The target is a C-type lysozyme inhibitor domain-containing protein.

Target sequence: MAPTSIRLPEPFIGRWDASPEACKATSEMRLIITQTGLTFWESAGRISAVTITRPDDVTVQADFSGEGEQWQRRLHLVLSADNQTLTIDDGKGGVRKRCP

Starting nanobody, numbered sequentially along the chain: QVQLVESGGGLVQTGGSLRLSCAASGRTSSIRLMGWFRQAPGKEREFVSSIYRATGRTFYANSVKGRFTISRDNAKNTVYLQMNSLKAEDTAVYYCAAQEGIFGLLMEPQGYDYWGQGTQVTVSS

Folding the sequences together gives this model.
């Protein structure tokens, strides 16, 4: 069983969007990941737990709010080998590129 | 588990109107966003409209803005698509869809967790 913590591997941290071009706009794919949270276009999650399967393969538990709703969700985050592509929930949560 | 059932499709002449309904049942409290997609023969499923459950904020594809109106009735777990000024290019199977979270992808089919069986809309001239 992988260790549980509230600290993400550093390569997950940063700005993500659909493409490098989208990084400059209000894209619905925008995502900002910090050690404390995930900020999507119209929702934000406060990280409550991180389970690390591999340095590039983690599960994040977070308390989300957005558009008048609140909910809890686990998200599976996987990085590509070059740390430039982020896949959430095997693609159901989108595939994003790192912003410069 | 959530089930989505569409109704209200049919045959209508150009310039006419139809109202589609989509009733959600099951564990509907998990749904944050509902919407409509459509698929014409030989084409990919495309975004039409969506609405946030709690705030009622709406979104529309450019091709339907001003002609289609999405609304919801949370007490009935139902969303509606009022389609006015229908054109031949609106002919398609219309699918209801629902998303459990708000993670973007409101215009992309992969962002939606649940789908209805679809209802045919045919616009004849």

All structures and outcomes here are computed by a predictive model, and none has been confirmed by experiment.

## Mutant 1: Tyr52, Ile102 and Leu106

What happens when the nanobody takes Y52N in CDR2, with I102G and L106R in CDR3?

Prediction: The modelled interaction gets weaker, so the starting design remains the incumbent. There, Tyr52 hydrogen-bonds to target Glu42, Ile102 lies against target Glu42, Ser43, Gly66, Glu67 and Trp71, and Leu106 rests on target Trp41. The mutant cannot be placed reliably. Lost packing is a plausible cause, but no single mutation can be blamed.

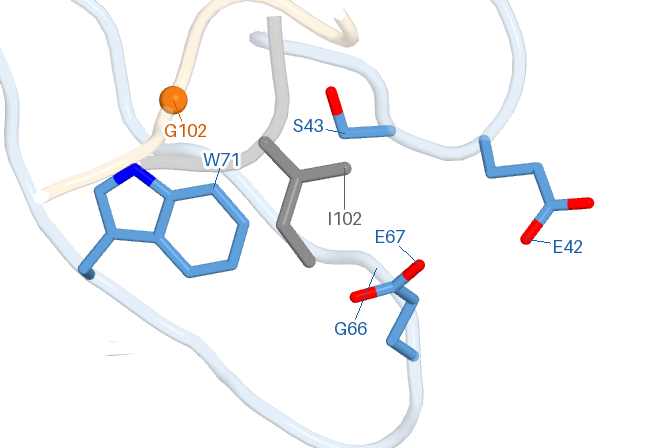
I102G is shown with the old side chain in gray, the new in orange, and target Glu42, Ser43, Gly66, Glu67 and Trp71 in blue. Dashes in these pictures mark polar contacts in a single prediction; the text goes by what most predictions agree on, which may be fewer bonds.

## Mutant 2: Gly101 and Leu106

How do G101A and L106V, both in CDR3, affect the design?

Prediction: It scores about level with the incumbent, which stays. Like the glycine, Ala101 only grazes target Arg73. Val106 gives up packing on target Trp41 and makes a backbone hydrogen bond to target Glu28. Binder Arg32 and Leu105 lose their contacts with target Gln70 and Gly93, respectively. These changes may be minor or may offset one another.

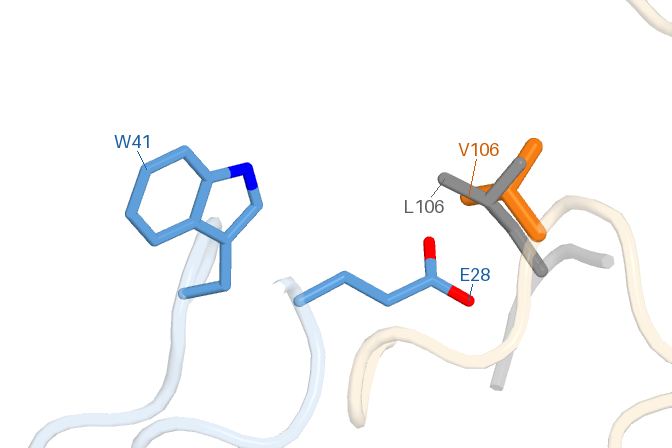
L106V is shown with target Glu28 and Trp41.

## Mutant 3: Tyr52 and Leu106

What does Y52N in CDR2 do when paired with L106M in CDR3?

Prediction: Predicted binding is much weaker, and the pair is dropped. Methionine keeps a hydrophobic chain where Leu106 meets target Trp41, whereas asparagine lacks the ring that Tyr52 lays against target Glu42 and Glu67. That makes Y52N the likelier cause, though there is no dependable structure to check.

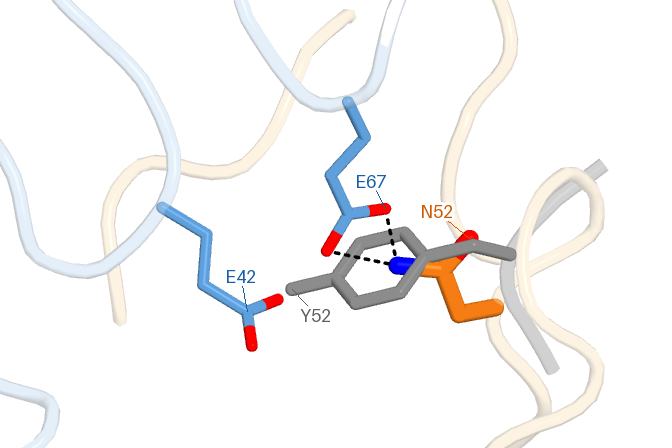
Y52N appears beside target Glu42 and Glu67.

## Mutant 4: Tyr52 and Gly101

How does the nanobody fare with Y52L in CDR2 and G101H in CDR3?

Prediction: It scores below the incumbent, and neither mutation is kept. A leucine side chain cannot reproduce the hydrogen bond from Tyr52 to target Glu42. Histidine adds bulk where Gly101 just brushes target Trp71 and Arg73. Either could matter, as the mutant's position on the target is uncertain.

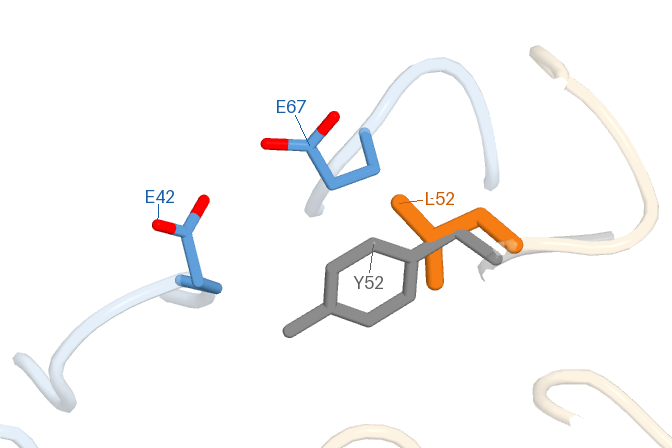
Y52L is drawn with target Glu42 and Glu67.

## Mutant 5: Met107

What is the effect of M107F alone in CDR3?

Prediction: The modelled interaction is essentially unchanged, and the incumbent stands. Phenylalanine packs against target Glu28 as methionine does, while binder Leu105 and Leu106 gain backbone hydrogen bonds to that glutamate. The site seems to accept either hydrophobic side chain, and the added bonds bring no evident benefit.

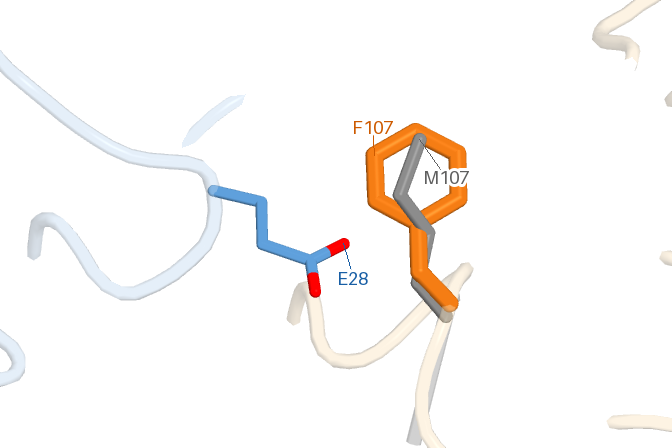
M107F is shown next to target Glu28.

## Mutant 6: Arg57

What follows from the single CDR2 mutation R57H?

Prediction: It is predicted to weaken binding, so Arg57 stays. The arginine forms salt bridges with target Glu42 and Glu67. Histidine is shorter and mostly uncharged at neutral pH, and the mutant has no well-defined placement. This acidic patch probably favors a long, positively charged partner.

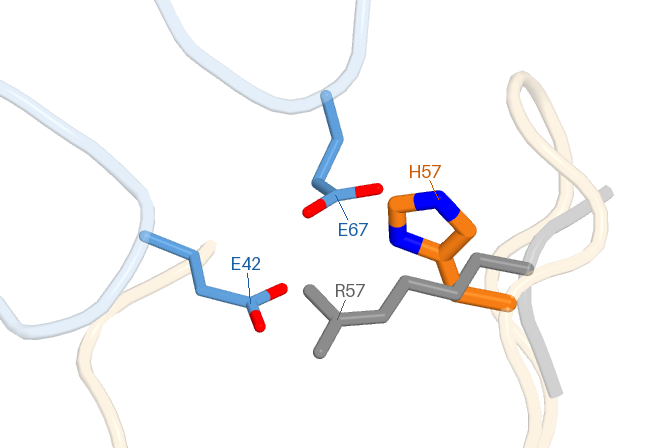
R57H is shown with target Glu42 and Glu67.

## Mutant 7: Tyr52 and Leu106

How does Y52V in CDR2 combine with L106F in CDR3?

Prediction: The mutant scores far below the incumbent and is set aside. Valine has neither the reach nor the hydroxyl that Tyr52 offers target Glu42. Phenylalanine could in principle replace Leu106 against target Trp41, but no trustworthy complex emerges to show that it does.

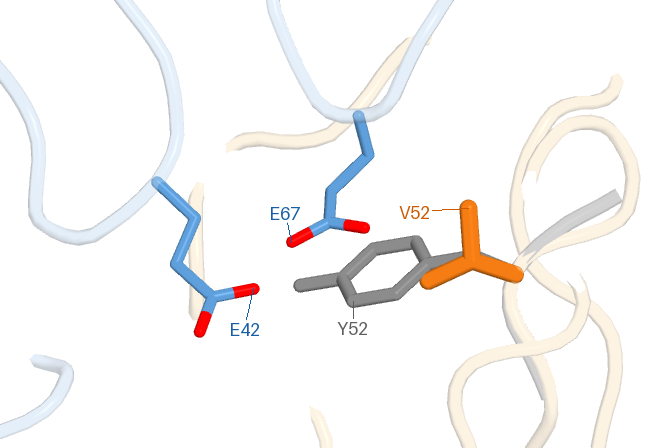
Y52V, laid onto the incumbent's pose, appears with target Glu42 and Glu67.

## Mutant 8: Arg32 and Tyr52

What if R32L in CDR1 accompanies Y52N in CDR2?

Prediction: The modelled interaction gets much weaker, and both are discarded. In the incumbent, Arg32 lies against target Glu69 and Trp71, forms a salt bridge with that glutamate and hydrogen-bonds to the backbone of target Gln70. Leucine cannot supply those polar contacts, and Y52N removes the ring beside target Glu42 and Glu67. Both loops may lose their hold, although the mutant's geometry is unresolved.

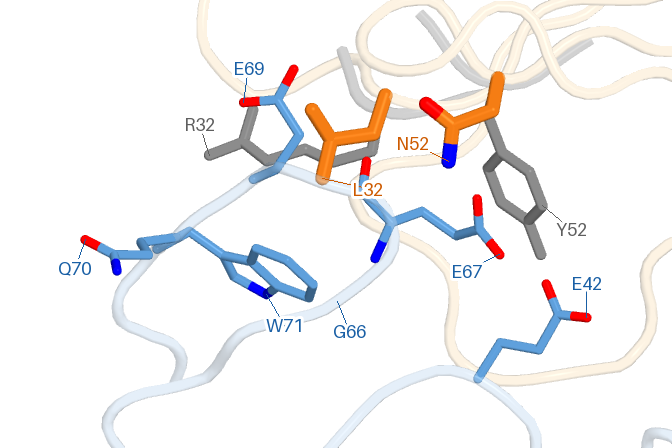
R32L and Y52N are overlaid on the incumbent's pose near target Glu42, Glu67, Glu69, Gln70 and Trp71.

## Mutant 9: Ala54 and Thr55

What do the neighboring CDR2 mutations A54S and T55G do?

Prediction: Together they are predicted to weaken binding greatly, and the incumbent remains. Ala54 sits against target Gly68 and Glu69, while Thr55 both touches and hydrogen-bonds to target Glu67. Serine makes the first site more polar, and glycine removes the second side chain and may loosen the loop. Without a reliable mutant structure, these remain inferences.

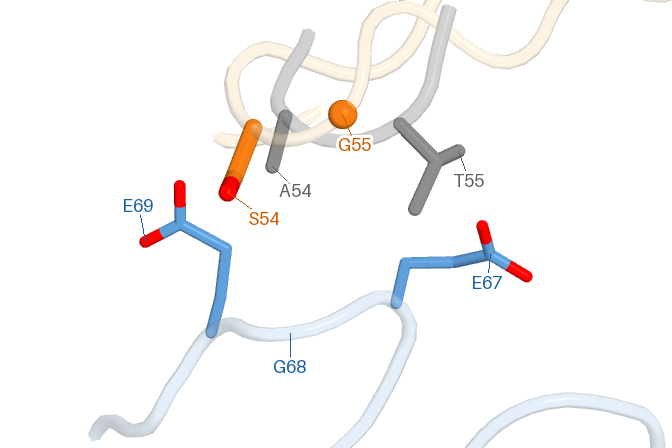
A54S and T55G are shown with target Glu67, Gly68 and Glu69.

## Mutant 10: Arg32

How does CDR1 respond to R32G on its own?

Prediction: Predicted binding is weaker, so Arg32 is retained. Glycine has no side chain to pair with target Glu69 or cover target Trp71, and the model cannot settle on a placement. This lone mutation shows that the position matters, though it does not separate charge from packing or loop flexibility.

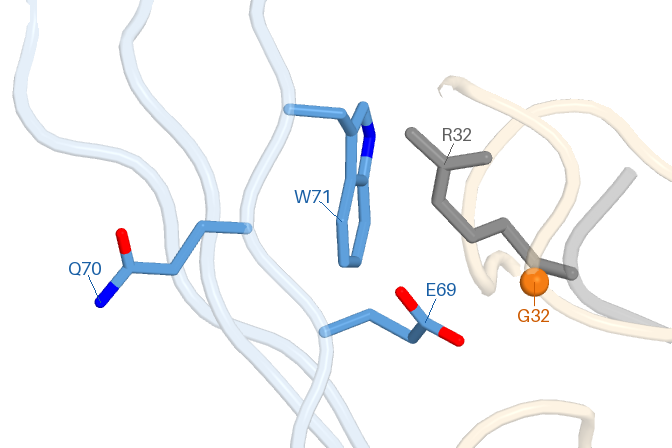
R32G is drawn with target Glu69, Gln70 and Trp71.

## Mutant 11: Phe103 and Glu108

What comes of F103V and E108R together in CDR3?

Prediction: The modelled interaction gets stronger, and this mutant becomes the incumbent. Glu108 holds a negative charge near target Glu28, whereas Arg108 forms a salt bridge with it and lies against target Met29. Val103 keeps contact with target Phe40 and Leu75 and the backbone hydrogen bond to target Arg96, but trades target Phe64 and Arg73 for Gly93.

Binder Ile102 shifts its packing from target Glu42 to Phe64 and Arg73, and binder Glu100 gains a salt bridge to that arginine. Binder Arg57 and Arg32 lose their links to target Glu42 and Gln70, respectively. Relief of charge repulsion is an appealing explanation, but neither mutation is tested alone.

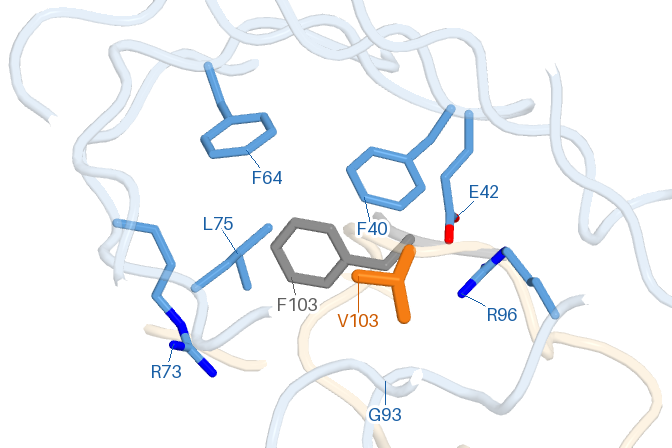
F103V is shown among target Phe40, Phe64, Arg73, Leu75, Gly93 and Arg96.

## Mutant 12: Ile102

What does shortening a CDR3 side chain through I102V do?

Prediction: The mutant scores below the new incumbent and is not kept. Ile102 packs against target Phe64, Trp71 and Arg73, with backbone hydrogen bonds to target Glu42 and Ser43. Valine retains only the Ser43 bond. Binder Arg57 regains its salt bridge to target Glu42, but binder Glu100 loses its own to target Arg73. Valine is probably too short to fill this site.

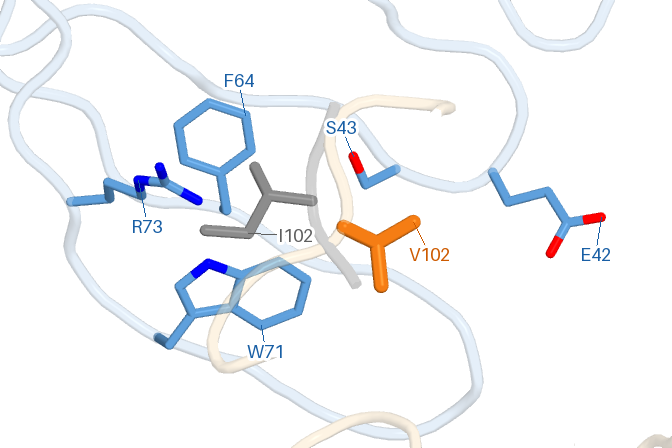
I102V appears with target Glu42, Ser43, Phe64, Trp71 and Arg73.

## Mutant 13: Arg57, Ile102 and Arg108

What happens with R57L in CDR2 plus I102F and R108Y in CDR3?

Prediction: Predicted binding is far weaker, leaving the incumbent in place. The mutations remove the charges that pair Arg57 with target Glu67 and Arg108 with target Glu28. Phe102 may also crowd the space beside target Phe64 and Trp71. No credible arrangement is found, and the three effects cannot be separated.

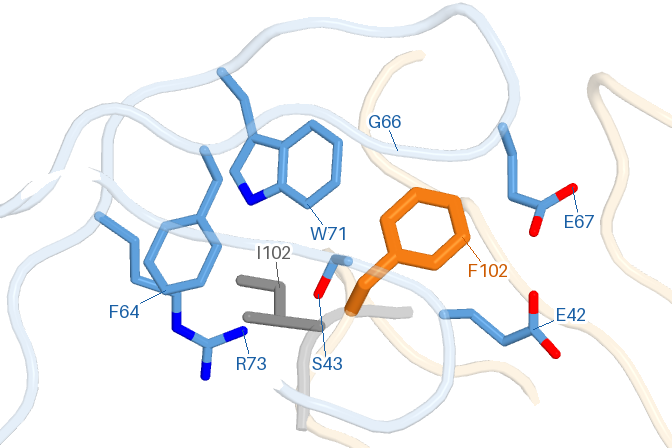
I102F is shown among target Glu42, Ser43, Phe64, Glu67, Trp71 and Arg73.

## Mutant 14: Arg32 and Arg108

How do R32M in CDR1 and R108G in CDR3 change things?

Prediction: They are predicted to weaken binding and are not carried forward. Met32 still lies against target Glu69 and Trp71 but makes no salt bridge. Gly108 loses target Glu28 and Met29 and finds no lasting partner. Packing around binder positions 102 and 103 rearranges, and binder Glu100 parts from target Arg73. The result suggests that positive charge is useful at one or both sites.

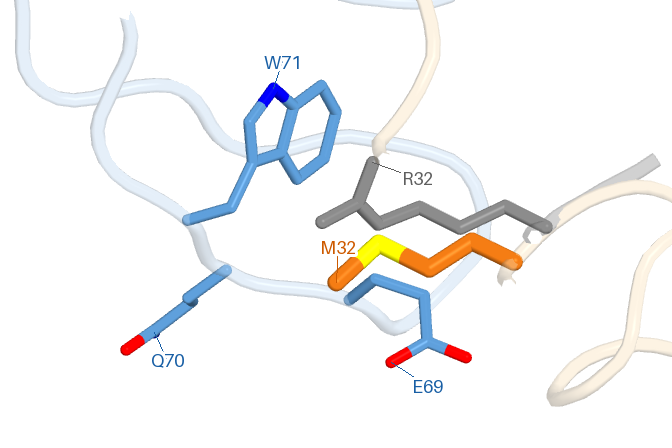
R32M is drawn with target Glu69, Gln70 and Trp71.

## Mutant 15: Gly101, Ile102 and Val103

What results from G101L, I102T and V103F in a row along CDR3?

Prediction: The modelled interaction gets weaker, and the incumbent holds. Leu101 and the restored Phe103 both gain packing on target Arg73. However, the smaller, polar Thr102 only skims target Ser43 and Trp71, and binder Tyr52 and Glu100 lose their bonds to target Glu42 and Arg73, respectively. Extra bulk on either side apparently does not make up for these losses.

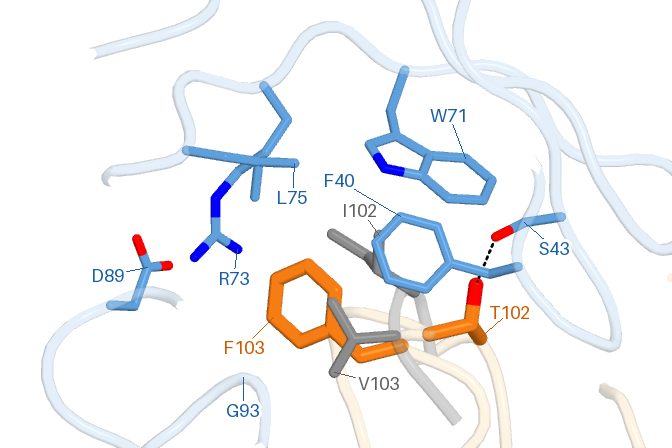
V103F and I102T are shown with target Phe40, Ser43, Trp71, Arg73, Leu75 and Gly93.

## Mutant 16: Ile102

What does moving a side-chain branch through I102L do in CDR3?

Prediction: Predicted binding is much stronger, making this the incumbent. Leu102 keeps the packing on target Trp71 and the backbone hydrogen bond to target Ser43, but leans on target Glu42 and Glu67 instead of Phe64 and Arg73. Leucine and isoleucine are the same size, so shape is the likely reason. Binder Glu100 loses its salt bridge to target Arg73, and binder Leu106 its backbone bond to target Glu28, so the contacts alone do not explain so large a gain.

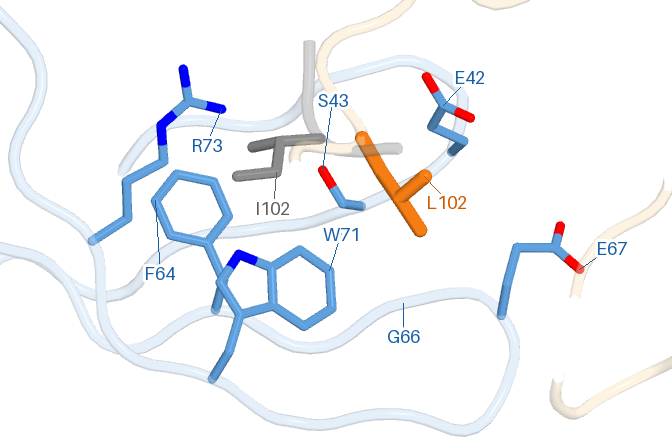
I102L appears among target Glu42, Ser43, Phe64, Glu67, Trp71 and Arg73.

## Mutant 17: Gly101, Val103 and Met107

How does the design fare with G101A, V103L and M107F in CDR3?

Prediction: It scores above the incumbent and replaces it. Ala101 and Phe107 turn glancing contacts with target Arg73 and Glu28, respectively, into packing. Leu103 exchanges target Gly93 for Phe64, while keeping target Phe40 and the backbone hydrogen bonds to target Glu42 and Arg96. G101A and M107F each appear earlier in neutral mutants, which points toward V103L, but their surroundings differ here and the credit cannot be assigned.

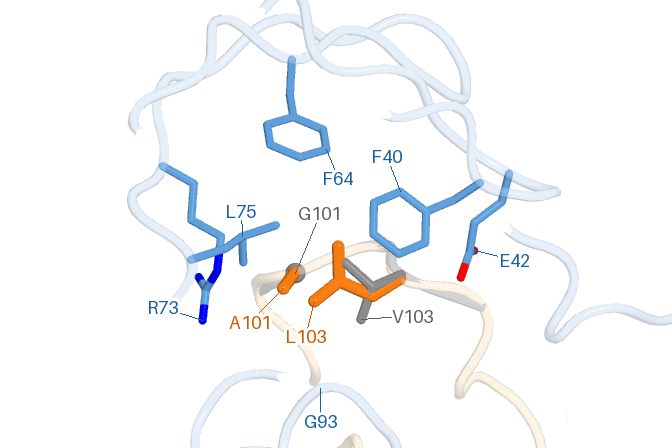
V103L and G101A are shown with target Phe40, Glu42, Phe64, Arg73, Leu75 and Gly93.

## Mutant 18: Tyr52 and Thr55

What is the effect of Y52V with T55D in CDR2?

Prediction: The pair is predicted to weaken binding sharply and is rejected. Tyr52 and Thr55 hydrogen-bond to target Glu42 and Glu67, respectively. Valine cannot make the first bond, and aspartate would bring a negative charge toward Glu67. Both changes plausibly hurt, though the mutant yields no firm structure.

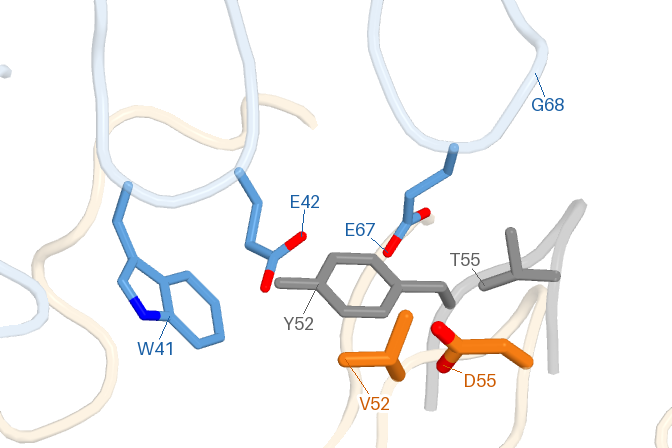
Y52V and T55D are drawn with target Trp41, Glu42, Glu67 and Gly68.

## What does this target want from a binder?

The best design is mutant 17, which scores far above the start and carries G101A, I102L, F103L, M107F and E108R.

Its sequence is: QVQLVESGGGLVQTGGSLRLSCAASGRTSSIRLMGWFRQAPGKEREFVSSIYRATGRTFYANSVKGRFTISRDNAKNTVYLQMNSLKAEDTAVYYCAAQEALLGLLFRPQGYDYWGQGTQVTVSS

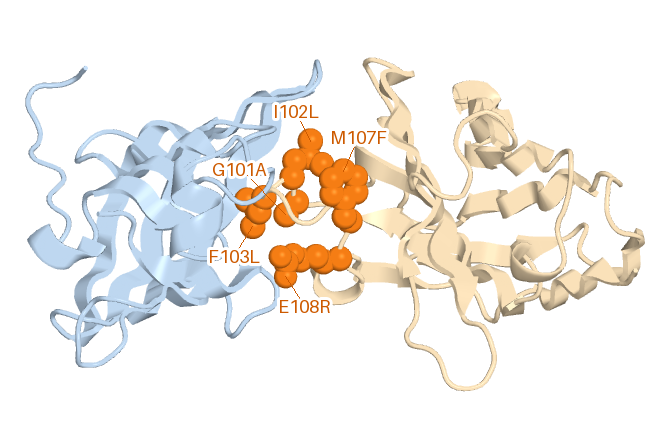
The final complex is shown with the target in pale blue, the binder in pale orange and the side chains that differ from the start as orange spheres.

The predictions favor positive charges and hydrogen-bond donors opposite target Glu42, Glu67 and Glu69. In the confidently modelled final interface, binder Arg32 and Arg53 pair with target Glu69, and binder Arg57 with target Glu67. Binder Tyr52 and Thr55 supply hydrogen bonds, with Ala54 packed alongside. Every mutant lacking Tyr52 scores lower, although each also carries another mutation.

In CDR3, they favor hydrophobic side chains of a particular shape. Position 102, beside target Trp71, is the clearest case: leucine scores above isoleucine, and isoleucine above valine. Binder Leu103 meets target Phe40 and Phe64, while the loop's backbone bonds to target Glu42, Ser43 and Arg96. Hydrophobic residues at binder positions 105 to 107 cover target Glu28, Met29 and Trp41, with some latitude at 106 and 107. Arginine appears preferable to glutamate at binder position 108, though in the final complex it retains only its packing on target Met29.

The predictions argue against replacing binder Arg32, Tyr52 or Arg57, shrinking position 102, disturbing Ala54 and Thr55 together, or placing acidic side chains next to the target's glutamates.